# Reading a Helical Interface on an ArsR/SmtB Family Transcription Factor

## The site around W22

W22 is the residue to find first. It is a tryptophan on a target helix, large, aromatic and mostly greasy, with L13, L19 and M80 close by. Next to it in sequence sits R23, which is positively charged, so one small area offers both an oily surface and a charge to satisfy. Further along the site come the greasy residues I77, M81 and I84, then T88 at one end and F30 at the other.

The target is an ArsR/SmtB family transcription factor from *Photobacterium*, and the sequence may be one domain of it. Proteins of this family bind DNA, and many of them respond to metal ions.

Target sequence: MNTEQATTLFDSLSSGVRLDAWRLLVKAGFEGKVAGEMAREMDIAPNALSFHLKAMLHAGLVSVEQQGRFQRYRANIPVMMDLIAYLTENCCAGETDTECHPDKLSACCPDNRSKRN

The binder is a 75-residue helical miniprotein. Its helix 2 lies along the L13, L19 and W22 surface, while its helix 3 runs from T88 past I84, M81 and I77 to F30.

Starting design: SEAIEAFEKRMEILEKDPDMIVELAMLYMAAQRALANMEDEEDRKEMRRLIRRMRKALRKQRKELKAKYLKEANH

Predicted structure:
Amino acid sequence: MNTEQATTLFDSLSSGVRLDAWRLLVKAGFEGKVAGEMAREMDIAPNALSFHLKAMLHAGLVSVEQQGRFQRYRANIPVMMDLIAYLTENCCAGETDTECHPDKLSACCPDNRSKRN
Amino acid sequence: SEAIEAFEKRMEILEKDPDMIVELAMLYMAAQRALANMEDEEDRKEMRRLIRRMRKALRKQRKELKAKYLKEANH
Repeated sequence: MNTEQATTLFDSLSSGVRLDAWRLLVKAGFEGKVAGEMAREMDIAPNALSFHLKAMLHAGLVSVEQQGRFQRYRANIPVMMDLIAYLTENCCAGETDTECHPDKLSACCPDNRSKRN
Repeated sequence: SEAIEAFEKRMEILEKDPDMIVELAMLYMAAQRALANMEDEEDRKEMRRLIRRMRKALRKQRKELKAKYLKEANH
């Protein structure tokens, strides 16, 4: 995982709706949740939730499975585990008091970042 | 110090639930931004200690999330 990938994932999660959707899906585990159920639990319009779920799908945060006429979403737990590892293990290699900010991830992980592709 | 108490109180709520790992990660990043703007050396020392605690909590939650994921993968 690199800085651009991590930023993309966090940008997708910086919406209150998408963060709430993520929490519901993590809590649901491998069963996941049907999009209609999520919309009802979150008390938002189904088409508004669908817009956010598609954005999360594009970012790689979730997967979707067609079950008859229902769409079941699941959290991509491996991607989240990779994101947490990136944030806690390689940020600002060797530095203890740094300007390691969310909006300056590349500053925390400078030129060495390009070698990790 | 008042900021440090706020971060610590929030962390105590978030660390109890692995389903809230994203929120804990956001708090961790916010704490690092707060440290960058702190001038008092003792406050900076306390914030660094809290940030290390947050990092440990994130790693712990990641392990718990991984264990839950692997257990459920026993389909």

Nothing here was measured: the structures are models, and each change in binding is read from how a structure prediction model scored that variant's interface. Each variant was built on the template, meaning the best design so far, and replaced it only if it was predicted to be better.

The first variant carried V22A, in helix 2 of the binder. It is predicted to bind more tightly than the starting design, and it became the template. V22 had touched the target's L13, L19, W22 and M80, whereas A22 kept only L13. Nearby, the binder's M26 gained contact with S14, and K68 gained an H-bond to the backbone of V26; R59 lost one to the backbone of T88. Since fewer direct contacts came with a better prediction, a small side chain may simply fit better in this close-packed spot.

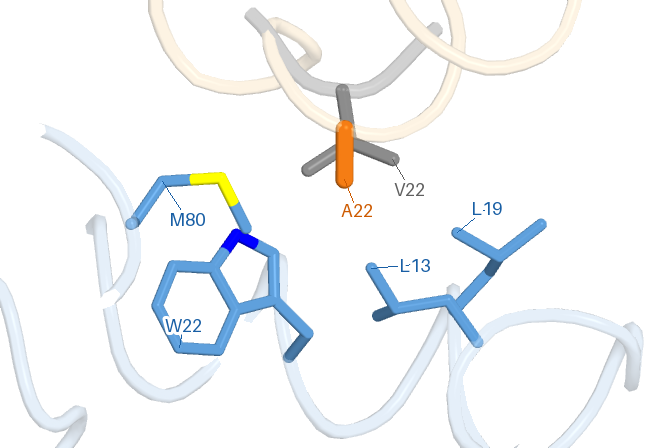
Close-up of V22A, old side chain in gray and new one in orange, with target residues L13, L19, W22 and M80 in blue. Only one of the repeated predictions is pictured each time, with dashes for its possible hydrogen bonds; the text goes by what most predictions agree on, which may be fewer bonds.

## Helix 3 from T88 to M81

L58S changed a helix 3 residue of the binder that faced I84 and T88. The mutation is predicted to destabilize the complex by a large margin, so the template stayed with V22A alone. S58 still met T88 but lost I84, and the modelled binder moved. A22 came away from L13, and R62 lost its H-bond to the backbone of M81. A new salt bridge between the binder's R59 and the target's E89 did not make up for this. The likely reason is that serine is small and polar where the target's I84 offers a greasy surface.

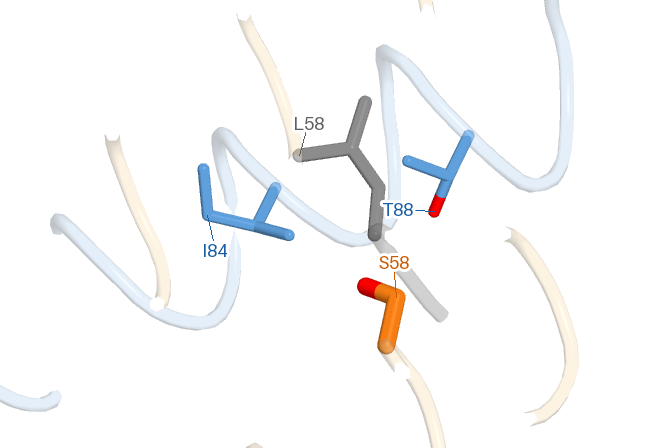
Close-up of L58S with target residues I84 and T88.

The next variant combined R52M + R55L, both in helix 3. Predicted binding is essentially unchanged, and the template was kept. R55 had made an H-bond to the backbone of T88 and had also touched T88 and P110; L55 kept T88 and added C92. M52 reached C100 and H101, where R52 had held no lasting contact. The placement moved, and the binder's R59 picked up an H-bond to the backbone of T88. That replacement may be why losing the one from R55 cost so little.

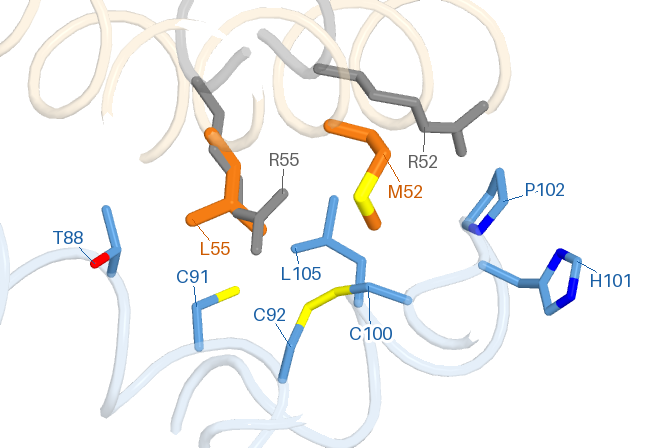
Close-up of R52M and R55L, with target residues including T88, C92, C100 and H101.

K66E reversed a charge in helix 3. Predicted binding is unchanged within the resolution of the comparison, and K66 remained in the template. Lysine and glutamate both rested against the target's M81, although the model shifted and R59 again gained its H-bond to the backbone of T88. M81 is uncharged, which probably explains why the sign of the charge at binder position 66 mattered little.

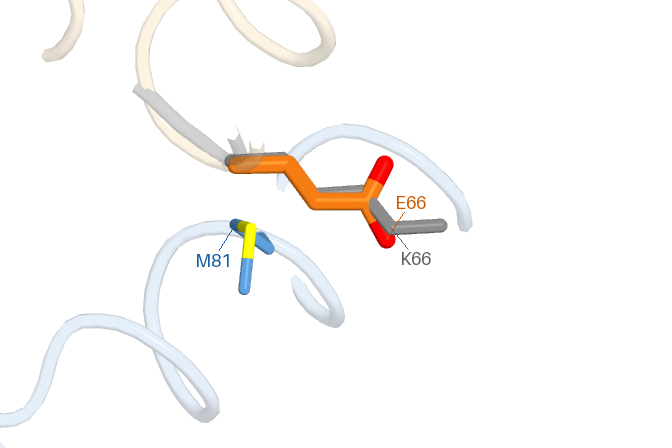
Close-up of K66E with target residue M81.

## The F30 end of helix 3

L35F + E72D paired a helix 2 mutation with one near the end of helix 3. The variant is predicted to bind about as well as the template, which therefore stood. E72 had touched the target's G29 and F30 and made an H-bond to the backbone of F30; D72 kept only the contact with F30. F35 found P110, which L35 had not reached. Aspartate has the same charge as glutamate but is shorter, which may account for the lost H-bond. Any cost of that loss could be hidden by the partner mutation.

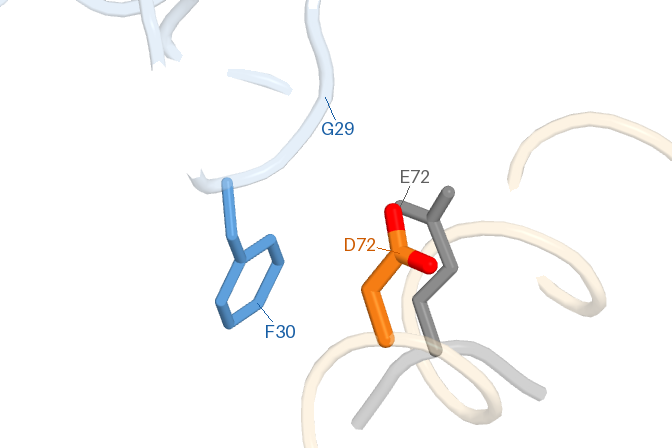
Close-up of E72D with target residues G29 and F30.

R44H + L65F is predicted to weaken binding, and neither mutation was carried forward. L65 had rested on the target's I77, whereas F65 turned to V26 and M81. H44 only grazed D103. The placement also shifted: the binder's I21 left M80, and both K68 and E72 lost their H-bonds to the target backbone, at V26 and F30. Phenylalanine is bulkier than leucine and may have disturbed the packing, but the pair does not show which mutation was responsible.

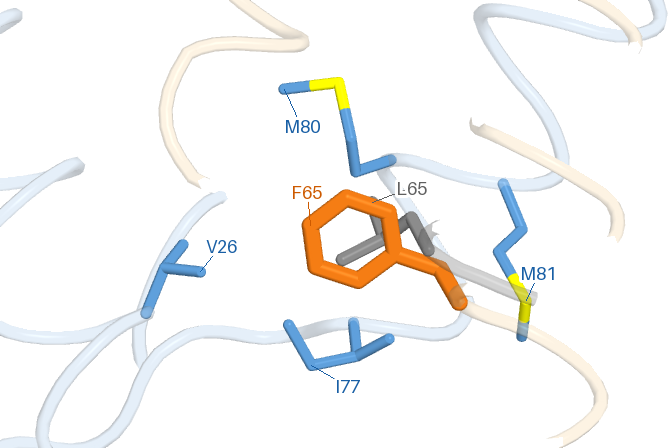
Close-up of L65F with target residues V26, I77, M80 and M81.

A73E placed a charged side chain near the end of helix 3. Predicted binding is much the same, and A73 stayed in the template. Alanine and glutamate both touched the target's F30, and no other contact changed. The position seems able to hold a longer, charged side chain without disturbing its neighbours.

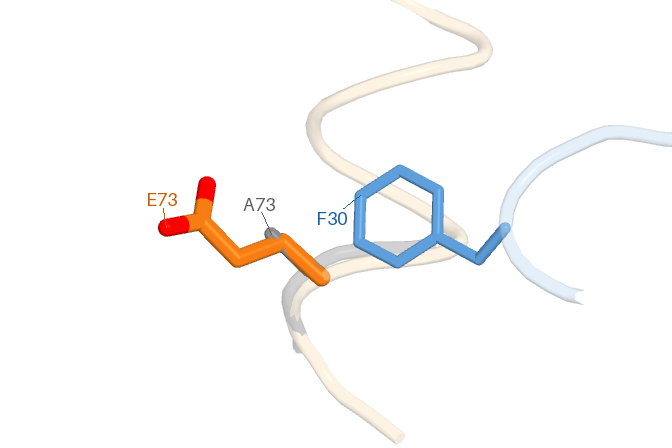
Close-up of A73E with target residue F30.

## Helix 2 from F10 to R23

M26T + R48N changed one residue in each of the two long helices. The variant is predicted to bind neither better nor worse to any clear degree, and the template was retained. M26 had covered the target's F10, L13 and S14; T26 kept only F10. Position 48 held no lasting contact before or after. R59 gained an H-bond to the backbone of T88, which may have offset part of the loss at position 26, though the contacts alone do not settle it.

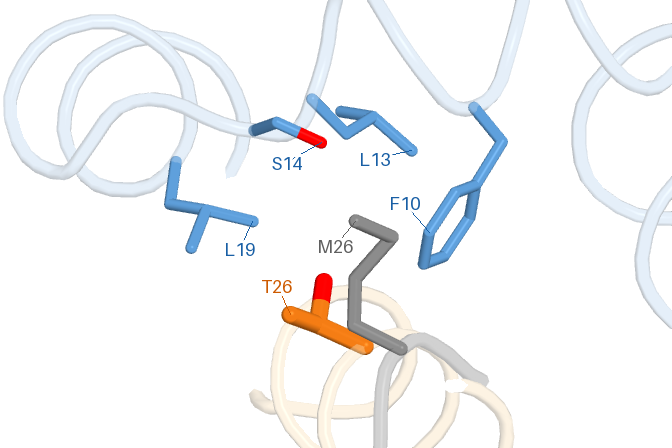
Close-up of M26T with target residues F10, L13, S14 and L19.

A22I + E72K put a bulky side chain at position 22 and reversed the charge at position 72. Together they are predicted to weaken binding greatly, so both were dropped. I22 gained W22 and M80 while keeping L13, yet M26 lost S14, M29 lost F10 and K68 lost its H-bond to the backbone of V26. K72 only brushed the target's G29 and F30, without the backbone H-bond that E72 had made. Either change could be to blame, and this variant cannot separate them.

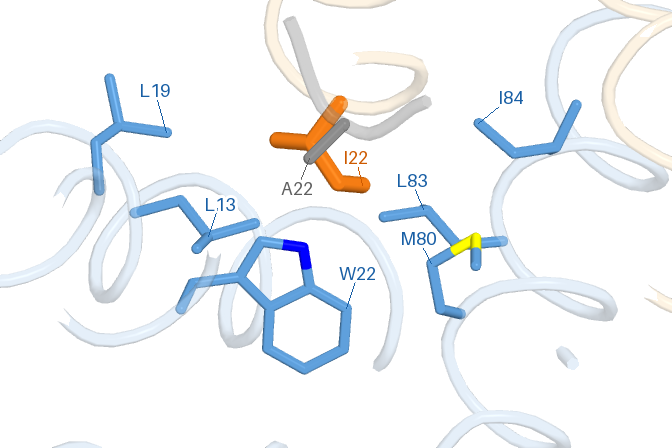
Close-up of A22I with target residues including L13, W22, M80 and I84.

R52K + L58A returned to helix 3. The pair is predicted to destabilize the complex, and the template did not change. Position 52 had no lasting contact with either side chain. L58 had rested against the target's I84 and T88, which A58 only skimmed. D19 gained V26 as the model shifted, while K68 lost its H-bond there. Alanine is probably too small to cover this greasy surface, although the mutations were not tested apart.

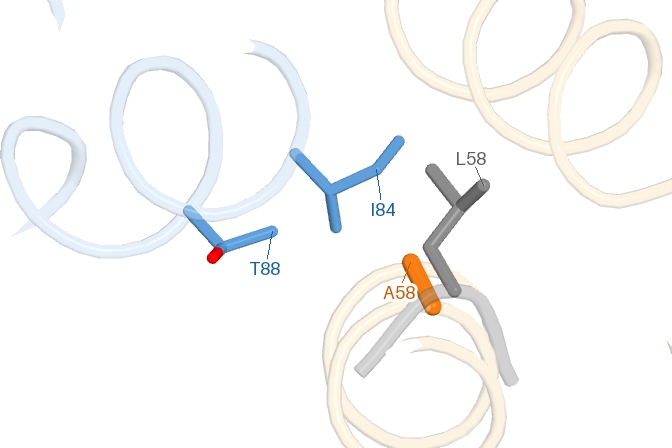
Close-up of L58A with target residues I84 and T88.

A22I was then made alone. It too is predicted to weaken binding by a large margin, and A22 was kept. I22 touched the target's L13, L19, W22 and M80, and the binder's L65 gained M80; the only listed loss was the K68 H-bond to the backbone of V26. More contact therefore came with a much poorer prediction. Crowding by the larger, branched side chain is a reasonable inference, and the mutation needs no partner to do harm.

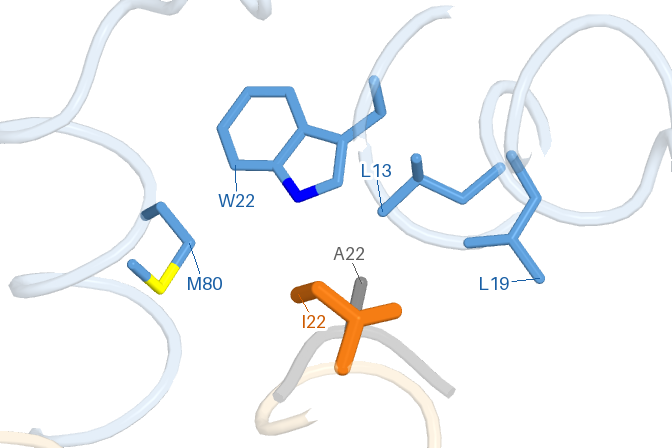
Close-up of A22I alone with target residues L13, L19, W22 and M80.

E23H + M29V changed two helix 2 residues. The variant is predicted to strengthen binding, and it became the new template. E23 had touched the target's L19 and formed a salt bridge with R23; H23 touched both residues and made an H-bond to D20. V29 kept F10 but gave up L87. The binder's D17 formed a salt bridge with R23, so the target's arginine still had an acidic partner, which may help explain why losing E23 was tolerated. The gain belongs to the pair.

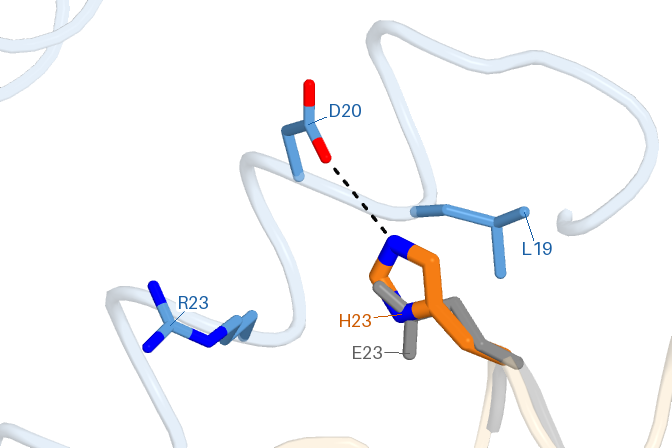
Close-up of E23H with target residues L19, D20 and R23.

## Helix 3 and the loop before helix 2

R62D replaced a long, positively charged side chain in helix 3 with a short, negatively charged one. It is predicted to bind more weakly, and R62 was kept. R62 had made an H-bond to the backbone of M81 and touched M81, I84 and A85; D62 held only I84. The binder's D19 also came away from V26. Aspartate is probably too short to replace what arginine did here.

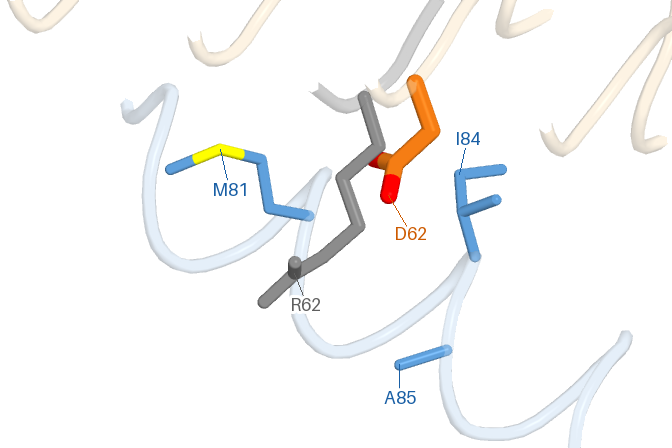
Close-up of R62D with target residues M81, I84 and A85.

R33E + R59I removed two positive charges. Predicted binding is about the same, so the template carried on as before. E33 lost the contact that R33 had made with the target's P102, while I59 still rested on T88, as R59 had. Contact with T88 evidently does not require a charge at position 59.

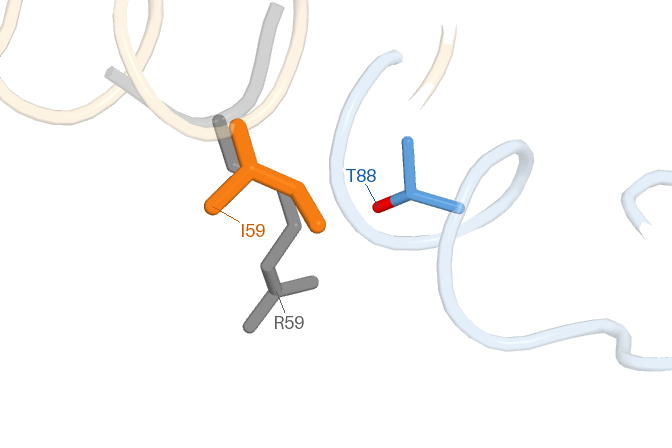
Close-up of R59I with target residue T88.

D19S + N37E paired a residue in the loop before helix 2 with one in helix 2. Predicted binding is improved, and both mutations entered the template. D19 had touched the target's V26 and K27; S19 kept K27 and made an H-bond to R23. Position 37 had no lasting contact before or after, and E72 lost G29. The polar serine may suit the charged R23, but the two mutations were never separated.

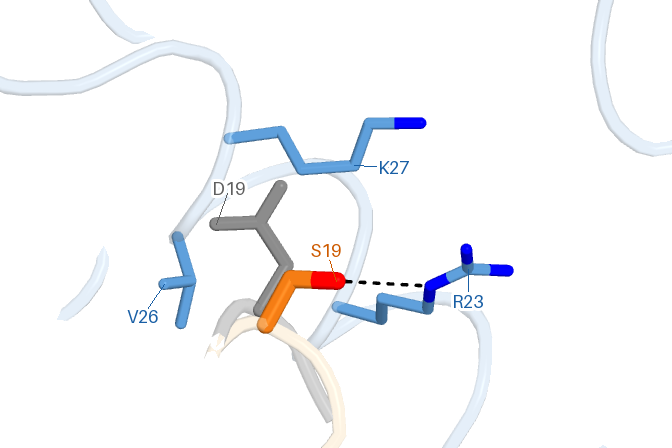
Close-up of D19S with target residues R23, V26 and K27.

L65H changed the helix 3 leucine that rested on I77. It is predicted to destabilize the complex severely, and L65 stayed. The model did not settle on a placement it could trust, so there are no new contacts to interpret. Histidine is more polar than leucine, a plausible handicap beside the target's greasy I77.

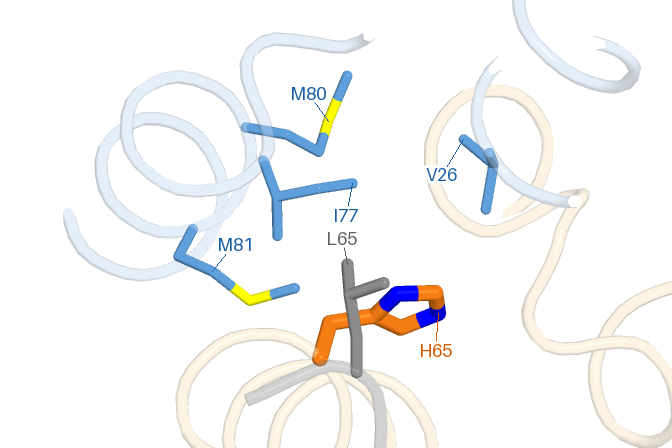
Close-up of L65H with target residues V26, I77, M80 and M81.

A6R + Q32H changed helix 1 and helix 2. Predicted binding is unchanged, and neither mutation was adopted. R6 made no lasting contact, just like A6. H32 reached the target's C109, the placement shifted, and R59 gained an H-bond to the backbone of T88. These new contacts brought no visible benefit, and the model gives no clear reason why.

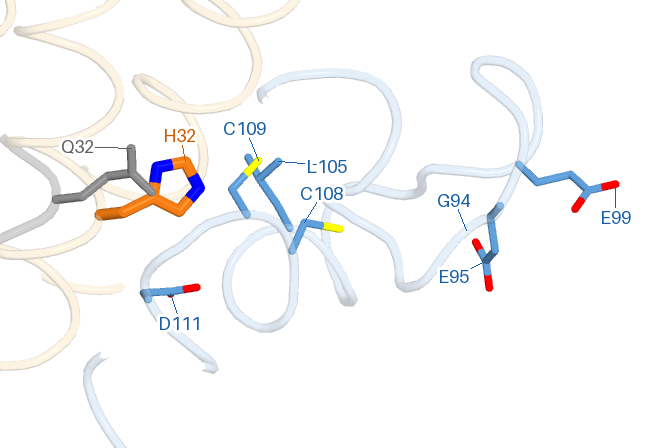
Close-up of Q32H with target residues including L105, C108 and C109.

## The best design

The best design is the template that D19S + N37E produced. It carries V22A, E23H, M29V, D19S and N37E, and it is predicted to bind far more tightly than the starting design.

Final design: SEAIEAFEKRMEILEKDPSMIAHLAMLYVAAQRALAEMEDEEDRKEMRRLIRRMRKALRKQRKELKAKYLKEANH

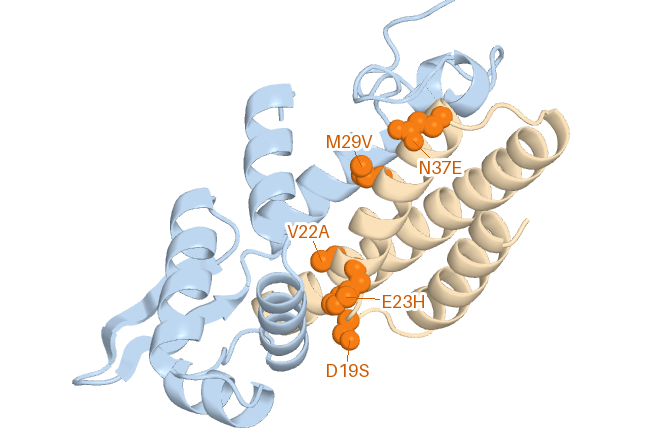
The whole final complex, target in pale blue and binder in pale orange, with the side chains that differ from the start as orange spheres.

## What this target wants from a binder

The predictions favor a small residue at binder position 22, facing L13 and W22: alanine did better than valine, and isoleucine did much worse. They favor leucine at position 58, against I84 and T88, where serine was very costly and alanine did worse in a pair. Leucine is also favored at position 65, against I77; histidine was very costly there, and phenylalanine did worse in a pair. Arginine suits position 62, where it reaches the backbone of M81 and aspartate did not.

Around R23, the favored design combines D17, S19 and H23, which offer the arginine a salt bridge, an H-bond and direct contact. H23 arrived with V29 and S19 with E37, so their separate shares remain unknown.

Other positions look more forgiving. Charge could be reversed at 66 or added at 73 with little effect, and changes at 26, 55 and 59 were tolerated within pairs. At 72, aspartate was tolerated in a pair, but lysine remains unjudged because it was tried only beside the harmful A22I.

What to avoid is bulk at position 22, polar replacements for the leucines at 58 and 65, and a short acid at 62. Counting contacts is also a poor guide, since I22 touched more of the target than A22 and was still predicted to bind far more weakly.